# Replacements in a nanobody against a tautomerase family protein

The target is a tautomerase family protein from Pseudomonadota.

Target sequence: MCSKESCMPQAKIYGIRENLIPNRQAISDAVNEAISVAFKFPPERRLQRFFPMDRADFIYPPHERSERFTIVEIETFEGRSVETLKEVVQQIVQRIHESTGIERRDIDVIITQQPRHAWGLMGEAGDEINLSYSVKV

Starting nanobody (the binder), numbered sequentially along the chain: EVQLQASGGGLVQPGGSLRLSCAASGITFSTYSVSWYRQAPGKQREVVATISVDGGLYYQDSVEGRFTISRDMAKNTVYLQMNSLKPEDTAVYFCNALSVSRGGASYWGQGTQVTVSS

Predicted complex (target, then binder):
Amino acid sequence: MCSKESCMPQAKIYGIRENLIPNRQAISDAVNEAISVAFKFPPERRLQRFFPMDRADFIYPPHERSERFTIVEIETFEGRSVETLKEVVQQIVQRIHESTGIERRDIDVIITQQPRHAWGLMGEAGDEINLSYSVKV
Amino acid sequence: EVQLQASGGGLVQPGGSLRLSCAASGITFSTYSVSWYRQAPGKQREVVATISVDGGLYYQDSVEGRFTISRDMAKNTVYLQMNSLKPEDTAVYFCNALSVSRGGASYWGQGTQVTVSS
Repeated sequence: MCSKESCMPQAKIYGIRENLIPNRQAISDAVNEAISVAFKFPPERRLQRFFPMDRADFIYPPHERSERFTIVEIETFEGRSVETLKEVVQQIVQRIHESTGIERRDIDVIITQQPRHAWGLMGEAGDEINLSYSVKV
Repeated sequence: EVQLQASGGGLVQPGGSLRLSCAASGITFSTYSVSWYRQAPGKQREVVATISVDGGLYYQDSVEGRFTISRDMAKNTVYLQMNSLKPEDTAVYFCNALSVSRGGASYWGQGTQVTVSS
């Protein structure tokens, strides 16, 4: 069940095109499953954007990362506990690794929390939306 | 030393039931997320069900409604109740404990074989 403090997680996923695209479905599922279990978020409300990048545009430290380096950025409402944030990070890393073979050293997760009034969702300020807005068209 | 002991597998007819157990020593599941994974021959290991630290649940679509993950903190054990078993559920099942408080430490149990065949 999605709480008002845990609603609306969105993901952006970046990587080199040749390595990201073959794994797109597996990574999408892994991220959604992690968010579902850790944030108790309805799995049917998946909201993700994939950013396959040309190699020249994706710069990383080659001694520490490989060409399979994958960055997952999550935007969510402010208010989640430290424990919940750590769990979603570890769930994403574990599930991507297990489903794709991408090494843990190649998976970064960045979580940005924003107060609800800093969101505009379906044409409304985020602090004016609650679970009852789910029936609003 | 952390050890996860998975047990409860076996041979069962389609439609039957099994209960898998994952008992832990060296850790207490209170700060761990526990998952059951399965791997059929020639296939990638896949997550089947997860119970998070604070009780969040995840089930793979193909098992939702048939499998139930649960935990008994007094026995330091996580269970997977598998009902209405199908031949497609045939696999080696593994439990995994994932720490959110120890830099993402991950521990695996030995597999337990589940075979669904007439």

All structures and binding outcomes here are computed predictions, and none comes from an assay.

## Variant 1

Do D54->E in CDR2 and L98->Q in CDR3 leave the target bound more firmly than the starting template does?

Prediction: No, far less firmly.

In the template, binder D54 hydrogen-bonds through its backbone to target K40, and binder L98 rests against target Q90, Q91 and Q94. The variant has no reliable modelled pose. Putting a polar amide in place of a well-packed leucine is a plausible cause, but the replacements are not tested separately.

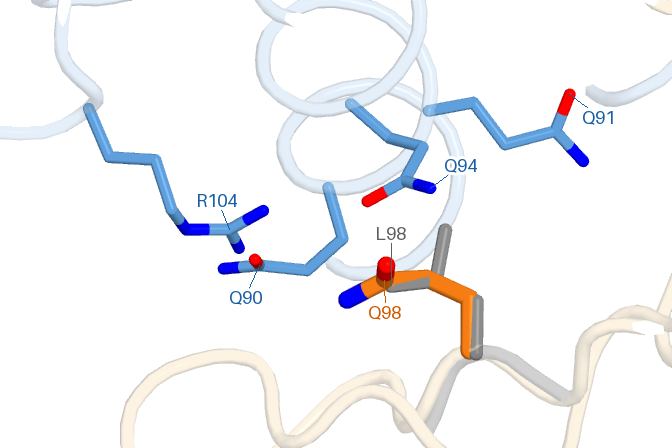
L98->Q near target Q90, Q91 and Q94, with the old side chain gray, the new one orange and target residues blue. Throughout, dashed lines are the polar contacts of just the one model drawn; the text goes by what most predictions agree on, which may be fewer bonds.

## Variant 2

Does Y32->H in CDR1 impair binding to the target?

Prediction: No, it improves binding.

Neither tyrosine nor histidine keeps steady contact with the target, so the effect is probably indirect. Elsewhere, binder Q44 gains hydrogen bonds to the backbone of target E98 and S99, and the backbone of binder V53 gains one to target E87. This variant becomes the template.

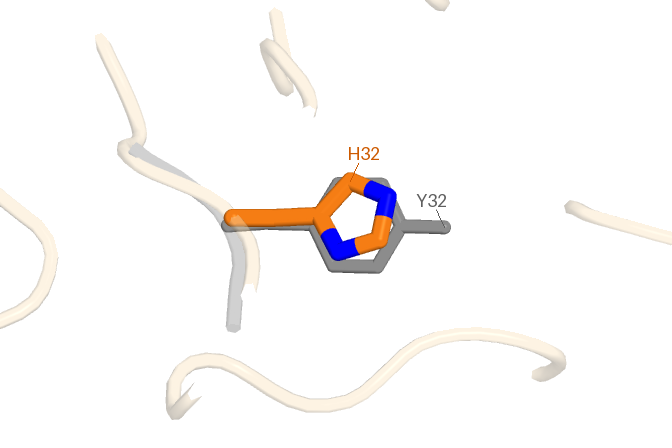
Y32->H, with no target residue close enough to be drawn.

## Variant 3

Suppose S33->T in CDR1 and S106->R in CDR3 are introduced. What happens to binding?

Prediction: It probably weakens greatly.

Binder S33 hydrogen-bonds to target Q91, and binder S106 to target Q94. After the replacements, no dependable pose emerges. Threonine's extra methyl or arginine's long, charged chain may not fit where a serine does.

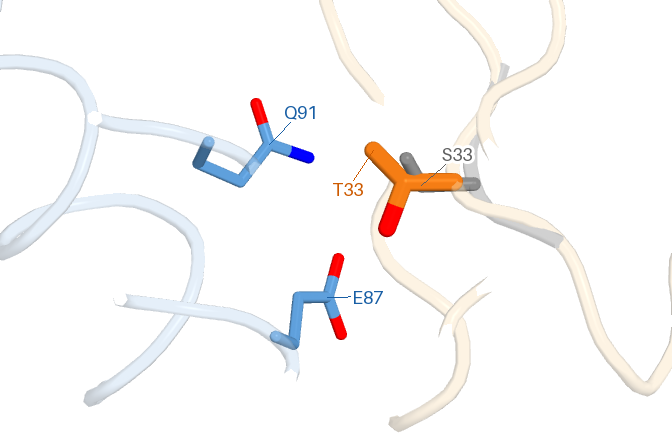
S33->T laid onto the template's pose, with target E87 and Q91.

## Variant 4

Does the variant with Y58->V in CDR2 and R102->N in CDR3 bind more tightly than the template?

Prediction: Yes, it binds more tightly.

Binder Y58 lies against target E33 and V37 and hydrogen-bonds to E33. Valine gives up that bond but keeps the packing and extends it to target S36, suggesting that a compact nonpolar group suits this helical surface. Binder position 102 has no steady contact before or after, though losing its charge could also matter. Both replacements enter the template.

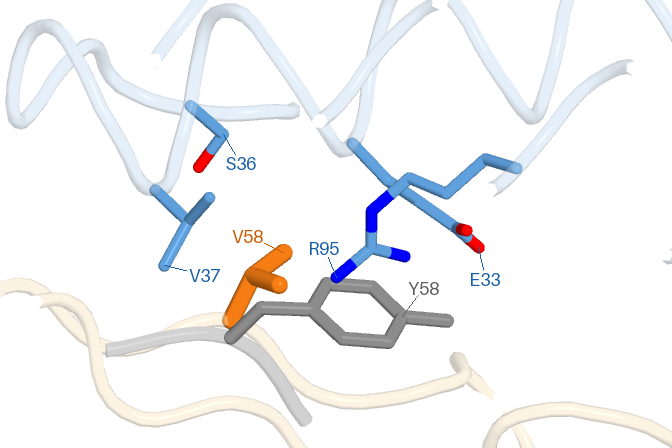
Y58->V beside target E33, S36 and V37.

## Variant 5

Is complex formation favoured or disfavoured by S35->T in CDR1 together with S106->G in CDR3?

Prediction: Strongly disfavoured.

Binder position 35 only grazes target R95 as either residue. Glycine lacks the hydroxyl with which binder S106 bonds to target Q94. Binder Q44 also loses its hold on the backbone of target E98 and its packing against target S99, while binder V58 leaves target S36. The missing hydroxyl may contribute, but its effect is not isolated.

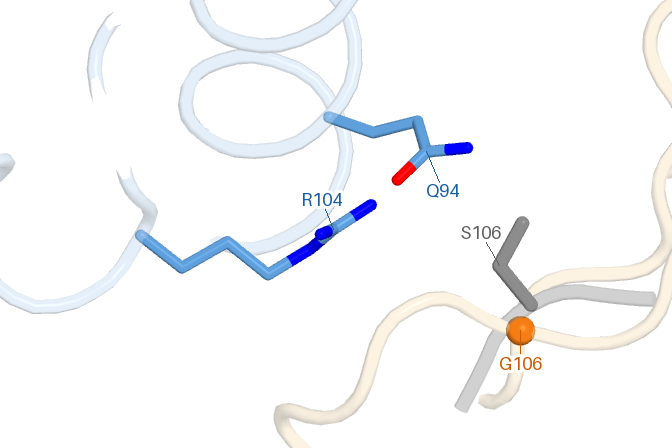
S106->G near target Q94 and R104.

## Variant 6

Is the target held more firmly with T50->V in CDR2 and G104->S in CDR3?

Prediction: No, much less firmly.

Binder T50 both packs against target V37 and hydrogen-bonds to target R95, while binder G104 just brushes target Q90. The variant cannot be placed with confidence. Valine has threonine's shape but no hydroxyl to offer the arginine, and serine may restrict a loop that needs glycine's flexibility. Either could be responsible.

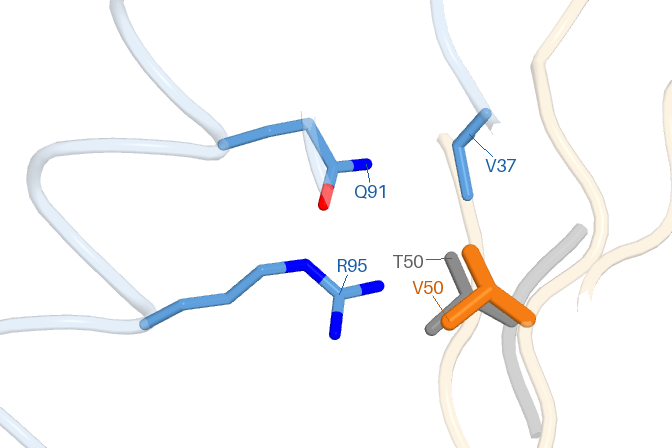
T50->V near target V37, Q91 and R95.

## Variant 7

Do D54->S in CDR2 and N96->L in CDR3 impair binding?

Prediction: Yes, binding is impaired.

Serine at binder position 54 keeps the backbone bond to target K40 and removes a negative charge close to target E87. Leucine at binder position 96 touches target Q94 but cannot hydrogen-bond to it as asparagine does. Binder S106 loses its bond to Q94 too, and binder Q44 stops packing against target S99. The loss of polar partners for Q94 may outweigh any relief from repulsion.

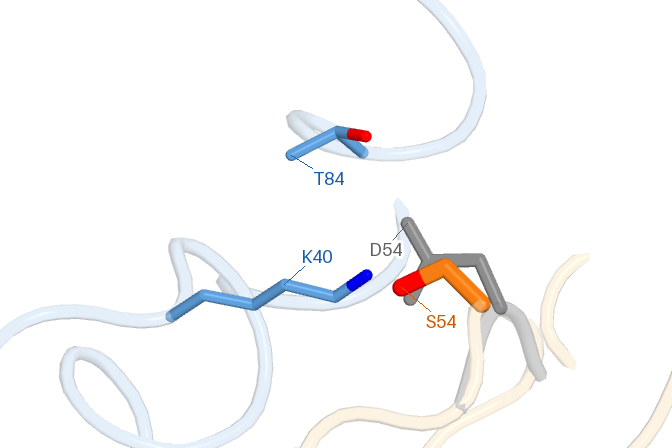
D54->S near target K40 and T84.

## Variant 8

If D54->T and L57->F are both introduced into CDR2, what happens to binding?

Prediction: Probably little change at all.

Threonine preserves the backbone bond from binder position 54 to target K40, which needs no particular side chain. Phenylalanine at binder position 57, like leucine, only skims target S36 and V37. Binder Q44 loses its packing against target S99. Unless the effects cancel, the aspartate's charge seems dispensable here. The template stays as it is.

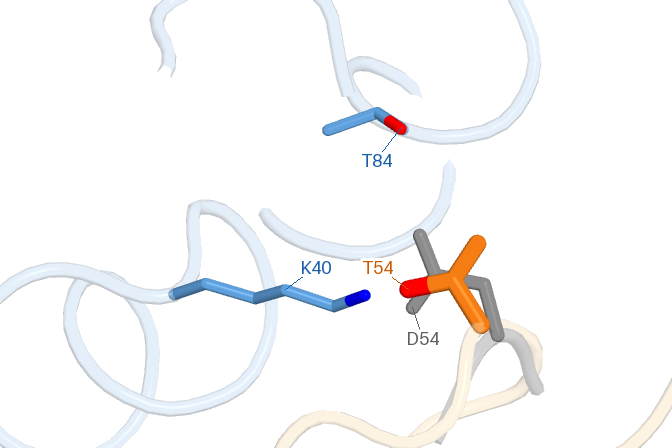
D54->T near target K40 and T84.

## Variant 9

Does the L98->R variant, altered in CDR3, bind the target more tightly than the template?

Prediction: No; binding is far weaker.

This replacement alone leaves no reliable pose. Binder L98 lies across target Q90, Q91 and Q94, which are polar residues but offer methylene groups for packing. A long, charged arginine probably fits that surface poorly, consistent with the earlier variant carrying polar L98->Q.

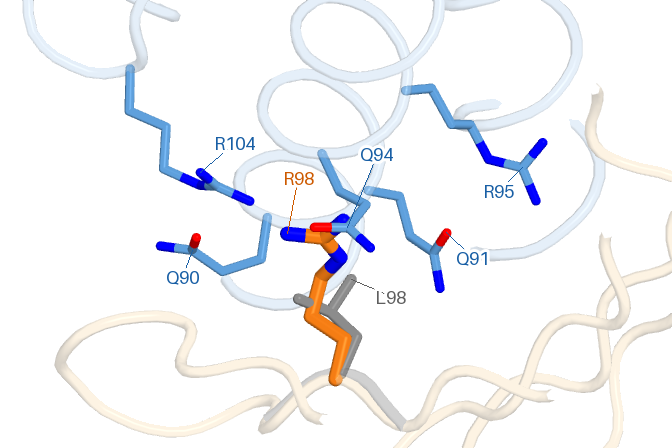
L98->R laid onto the template's pose, with target Q90, Q91, Q94 and R95.

## Variant 10

Does N96->K in CDR3 favour or disfavour the complex?

Prediction: It strongly disfavours it.

The binder trades asparagine's hydrogen bond to target Q94 for a lysine salt bridge to target E98. The pose shifts, and binder Q44 loses its backbone bonds to target E98 and S99, along with its packing on S99. The new charge pair apparently cannot pay for this disruption. As with leucine, the bond to Q94 is gone.

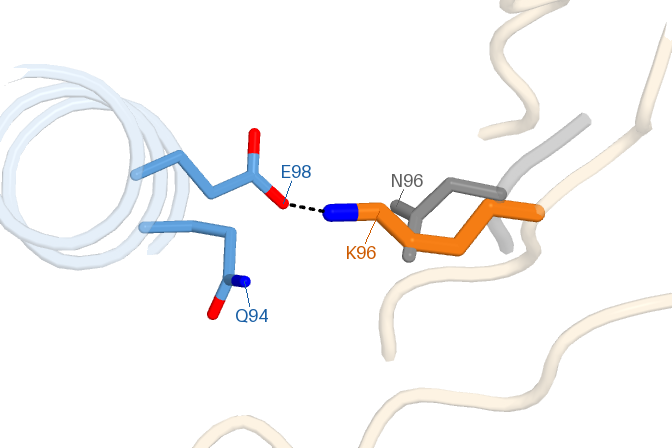
N96->K beside target Q94 and E98.

## Variant 11

Do D54->W in CDR2 and G104->H in CDR3 give a firmer hold on the target?

Prediction: No, a much weaker one.

Binder W54 keeps the backbone bond to target K40, packs against target E83 and hydrogen-bonds to target E87. Binder H104 reaches target R104, where glycine only brushed target Q90, and the backbone of binder G103 now bonds to Q90. These gains do not explain the outcome. Strain from the added bulk is one possibility.

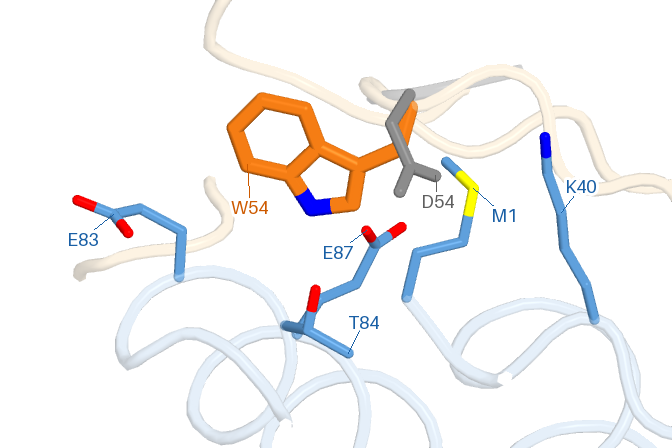
D54->W near target K40, E83, T84 and E87.

## Variant 12

Is binding impaired by S35->N in CDR1 together with V53->F in CDR2?

Prediction: No, binding improves.

Where binder S35 scarcely meets target R95, asparagine forms a hydrogen bond to target Q91, a natural pairing of amides. Binder F53 keeps valine's backbone bond to target E87 and lays its ring against target E83, T84 and E87. Binder D54 loses its backbone bond to target K40. Either new contact could account for the gain, and both replacements enter the template.

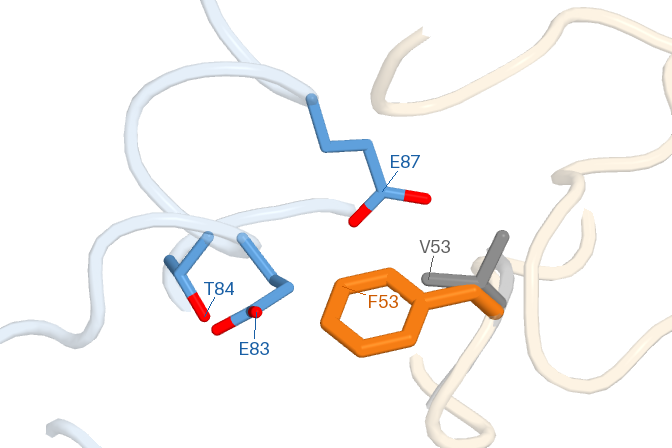
V53->F beside target E83, T84 and E87.

## Variant 13

Suppose F53->Y is introduced into CDR2. What happens to binding?

Prediction: It probably weakens.

Tyrosine still packs against target E83 and E87 but loses phenylalanine's contact with target T84 and the backbone bond to E87. Binder S33 switches its hydrogen bond from target Q91 to E87, and binder S52 leaves target V37. The added hydroxyl seems to reseat the ring and disturb its neighbours.

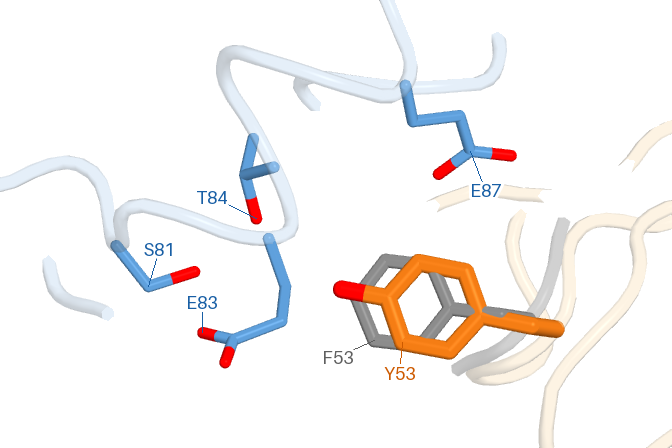
F53->Y near target E83, T84 and E87.

## Variant 14

Does the variant with S52->T in CDR2 and G103->F in CDR3 bind more tightly than the template?

Prediction: No; binding is much weaker.

Binder T52 keeps serine's packing against target V37 and adds target E87. Binder F103 covers target K86, V89 and Q90, where glycine only grazed Q90, and the backbones of binder S99 and G104 gain bonds to Q90. However, binder S33 swaps target Q91 for E87, and binder Q44 loses its backbone bond to target E98 and its packing on target S99. The new contacts may come at the expense of more useful ones.

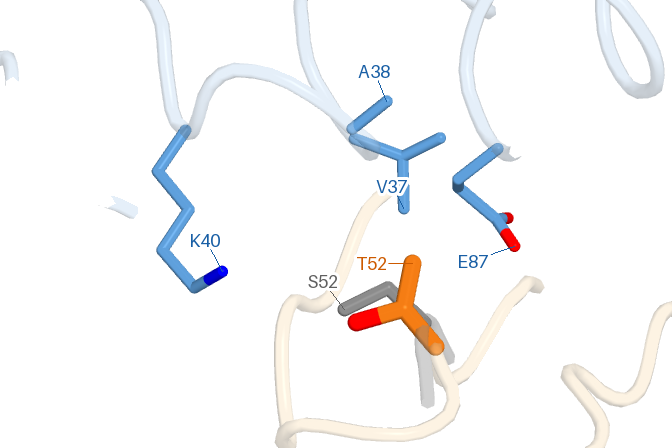
S52->T near target V37, K40 and E87.

## Variant 15

Is complex formation favoured or disfavoured by G56->T in CDR2 with L98->M in CDR3?

Prediction: Strongly disfavoured.

Binder G56 lightly touches target V37 and K40, whereas threonine packs against K40. Binder M98 retains leucine's contacts with target Q90, Q91 and Q94. Elsewhere, binder S33 and S52 leave target Q91 and V37, respectively, to bond with target E87, and binder Q44 loses its backbone bond to target E98. Either replacement could drive this rearrangement.

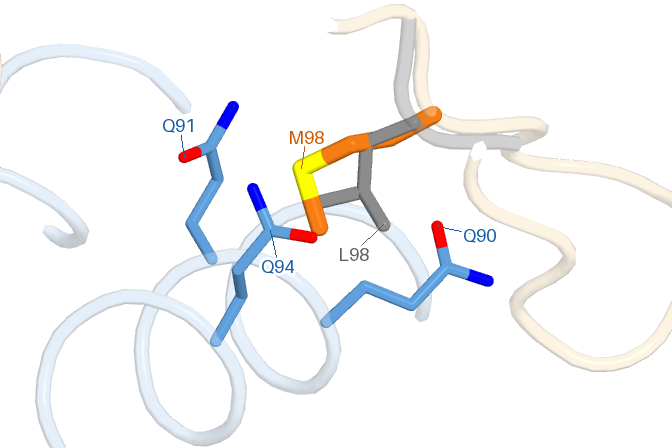
L98->M beside target Q90, Q91 and Q94.

## Variant 16

Does G56->N in CDR2 leave the target bound more firmly than the template does?

Prediction: No, far less firmly.

Asparagine goes beyond glycine's light contact, bonding to the backbone of target S36 and V37 and packing against target K40. Yet binder S52 leaves V37, and binder Q44 loses its backbone bond to target E98 and its packing on target S99. Together with the G56->T variant, this suggests that the loop needs glycine's small size or backbone freedom.

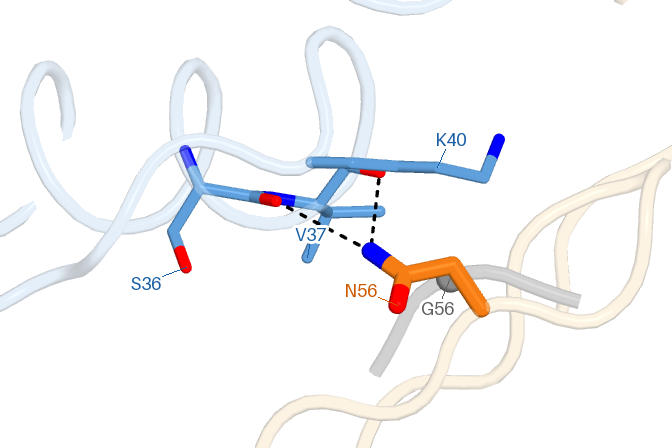
G56->N beside target S36, V37 and K40.

## The resulting design

The best design is variant 12, which carries Y32->H, S35->N, V53->F, Y58->V and R102->N. It is predicted to bind far better than the starting nanobody, and its interface is modelled with confidence.

Final sequence: EVQLQASGGGLVQPGGSLRLSCAASGITFSTHSVNWYRQAPGKQREVVATISFDGGLVYQDSVEGRFTISRDMAKNTVYLQMNSLKPEDTAVYFCNALSVSNGGASYWGQGTQVTVSS

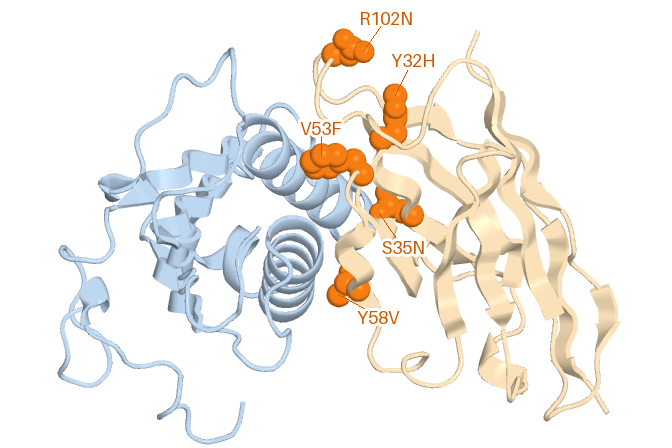
The final complex, with the target pale blue, the binder pale orange and side chains that differ from the start as orange spheres.

## What this target wants from a binder

The predictions favour short polar side chains around the target's helical glutamines, with leucine packed across them. Binder S33 and N35 hydrogen-bond to target Q91, binder N96 and S106 bond to target Q94, and binder L98 covers target Q90, Q91 and Q94.

In CDR2, they favour phenylalanine over tyrosine at binder position 53, against target E83, T84 and E87; binder V100 in CDR3 also packs on E87. Compact binder residues T50, S52 and V58 meet target V37, with T50's hydroxyl serving target R95. Binder D54 ends in a salt bridge with target K40, although an earlier template tolerates threonine there alongside L57->F.

The binder's framework contributes too. R45 pairs with target E98, Y37 and W108 pack against that glutamate, and Q44 bonds to the backbone of target E98 and S99. Histidine at binder position 32 appears to help indirectly.

The predictions argue against lysine at binder position 96, arginine at 98 and replacing binder G56. Enlarging binder G103 or G104 is also suspect, though tested only in pairs. Here, added contacts often accompany weaker predicted binding, especially when established ones at binder S33 or Q44 are lost.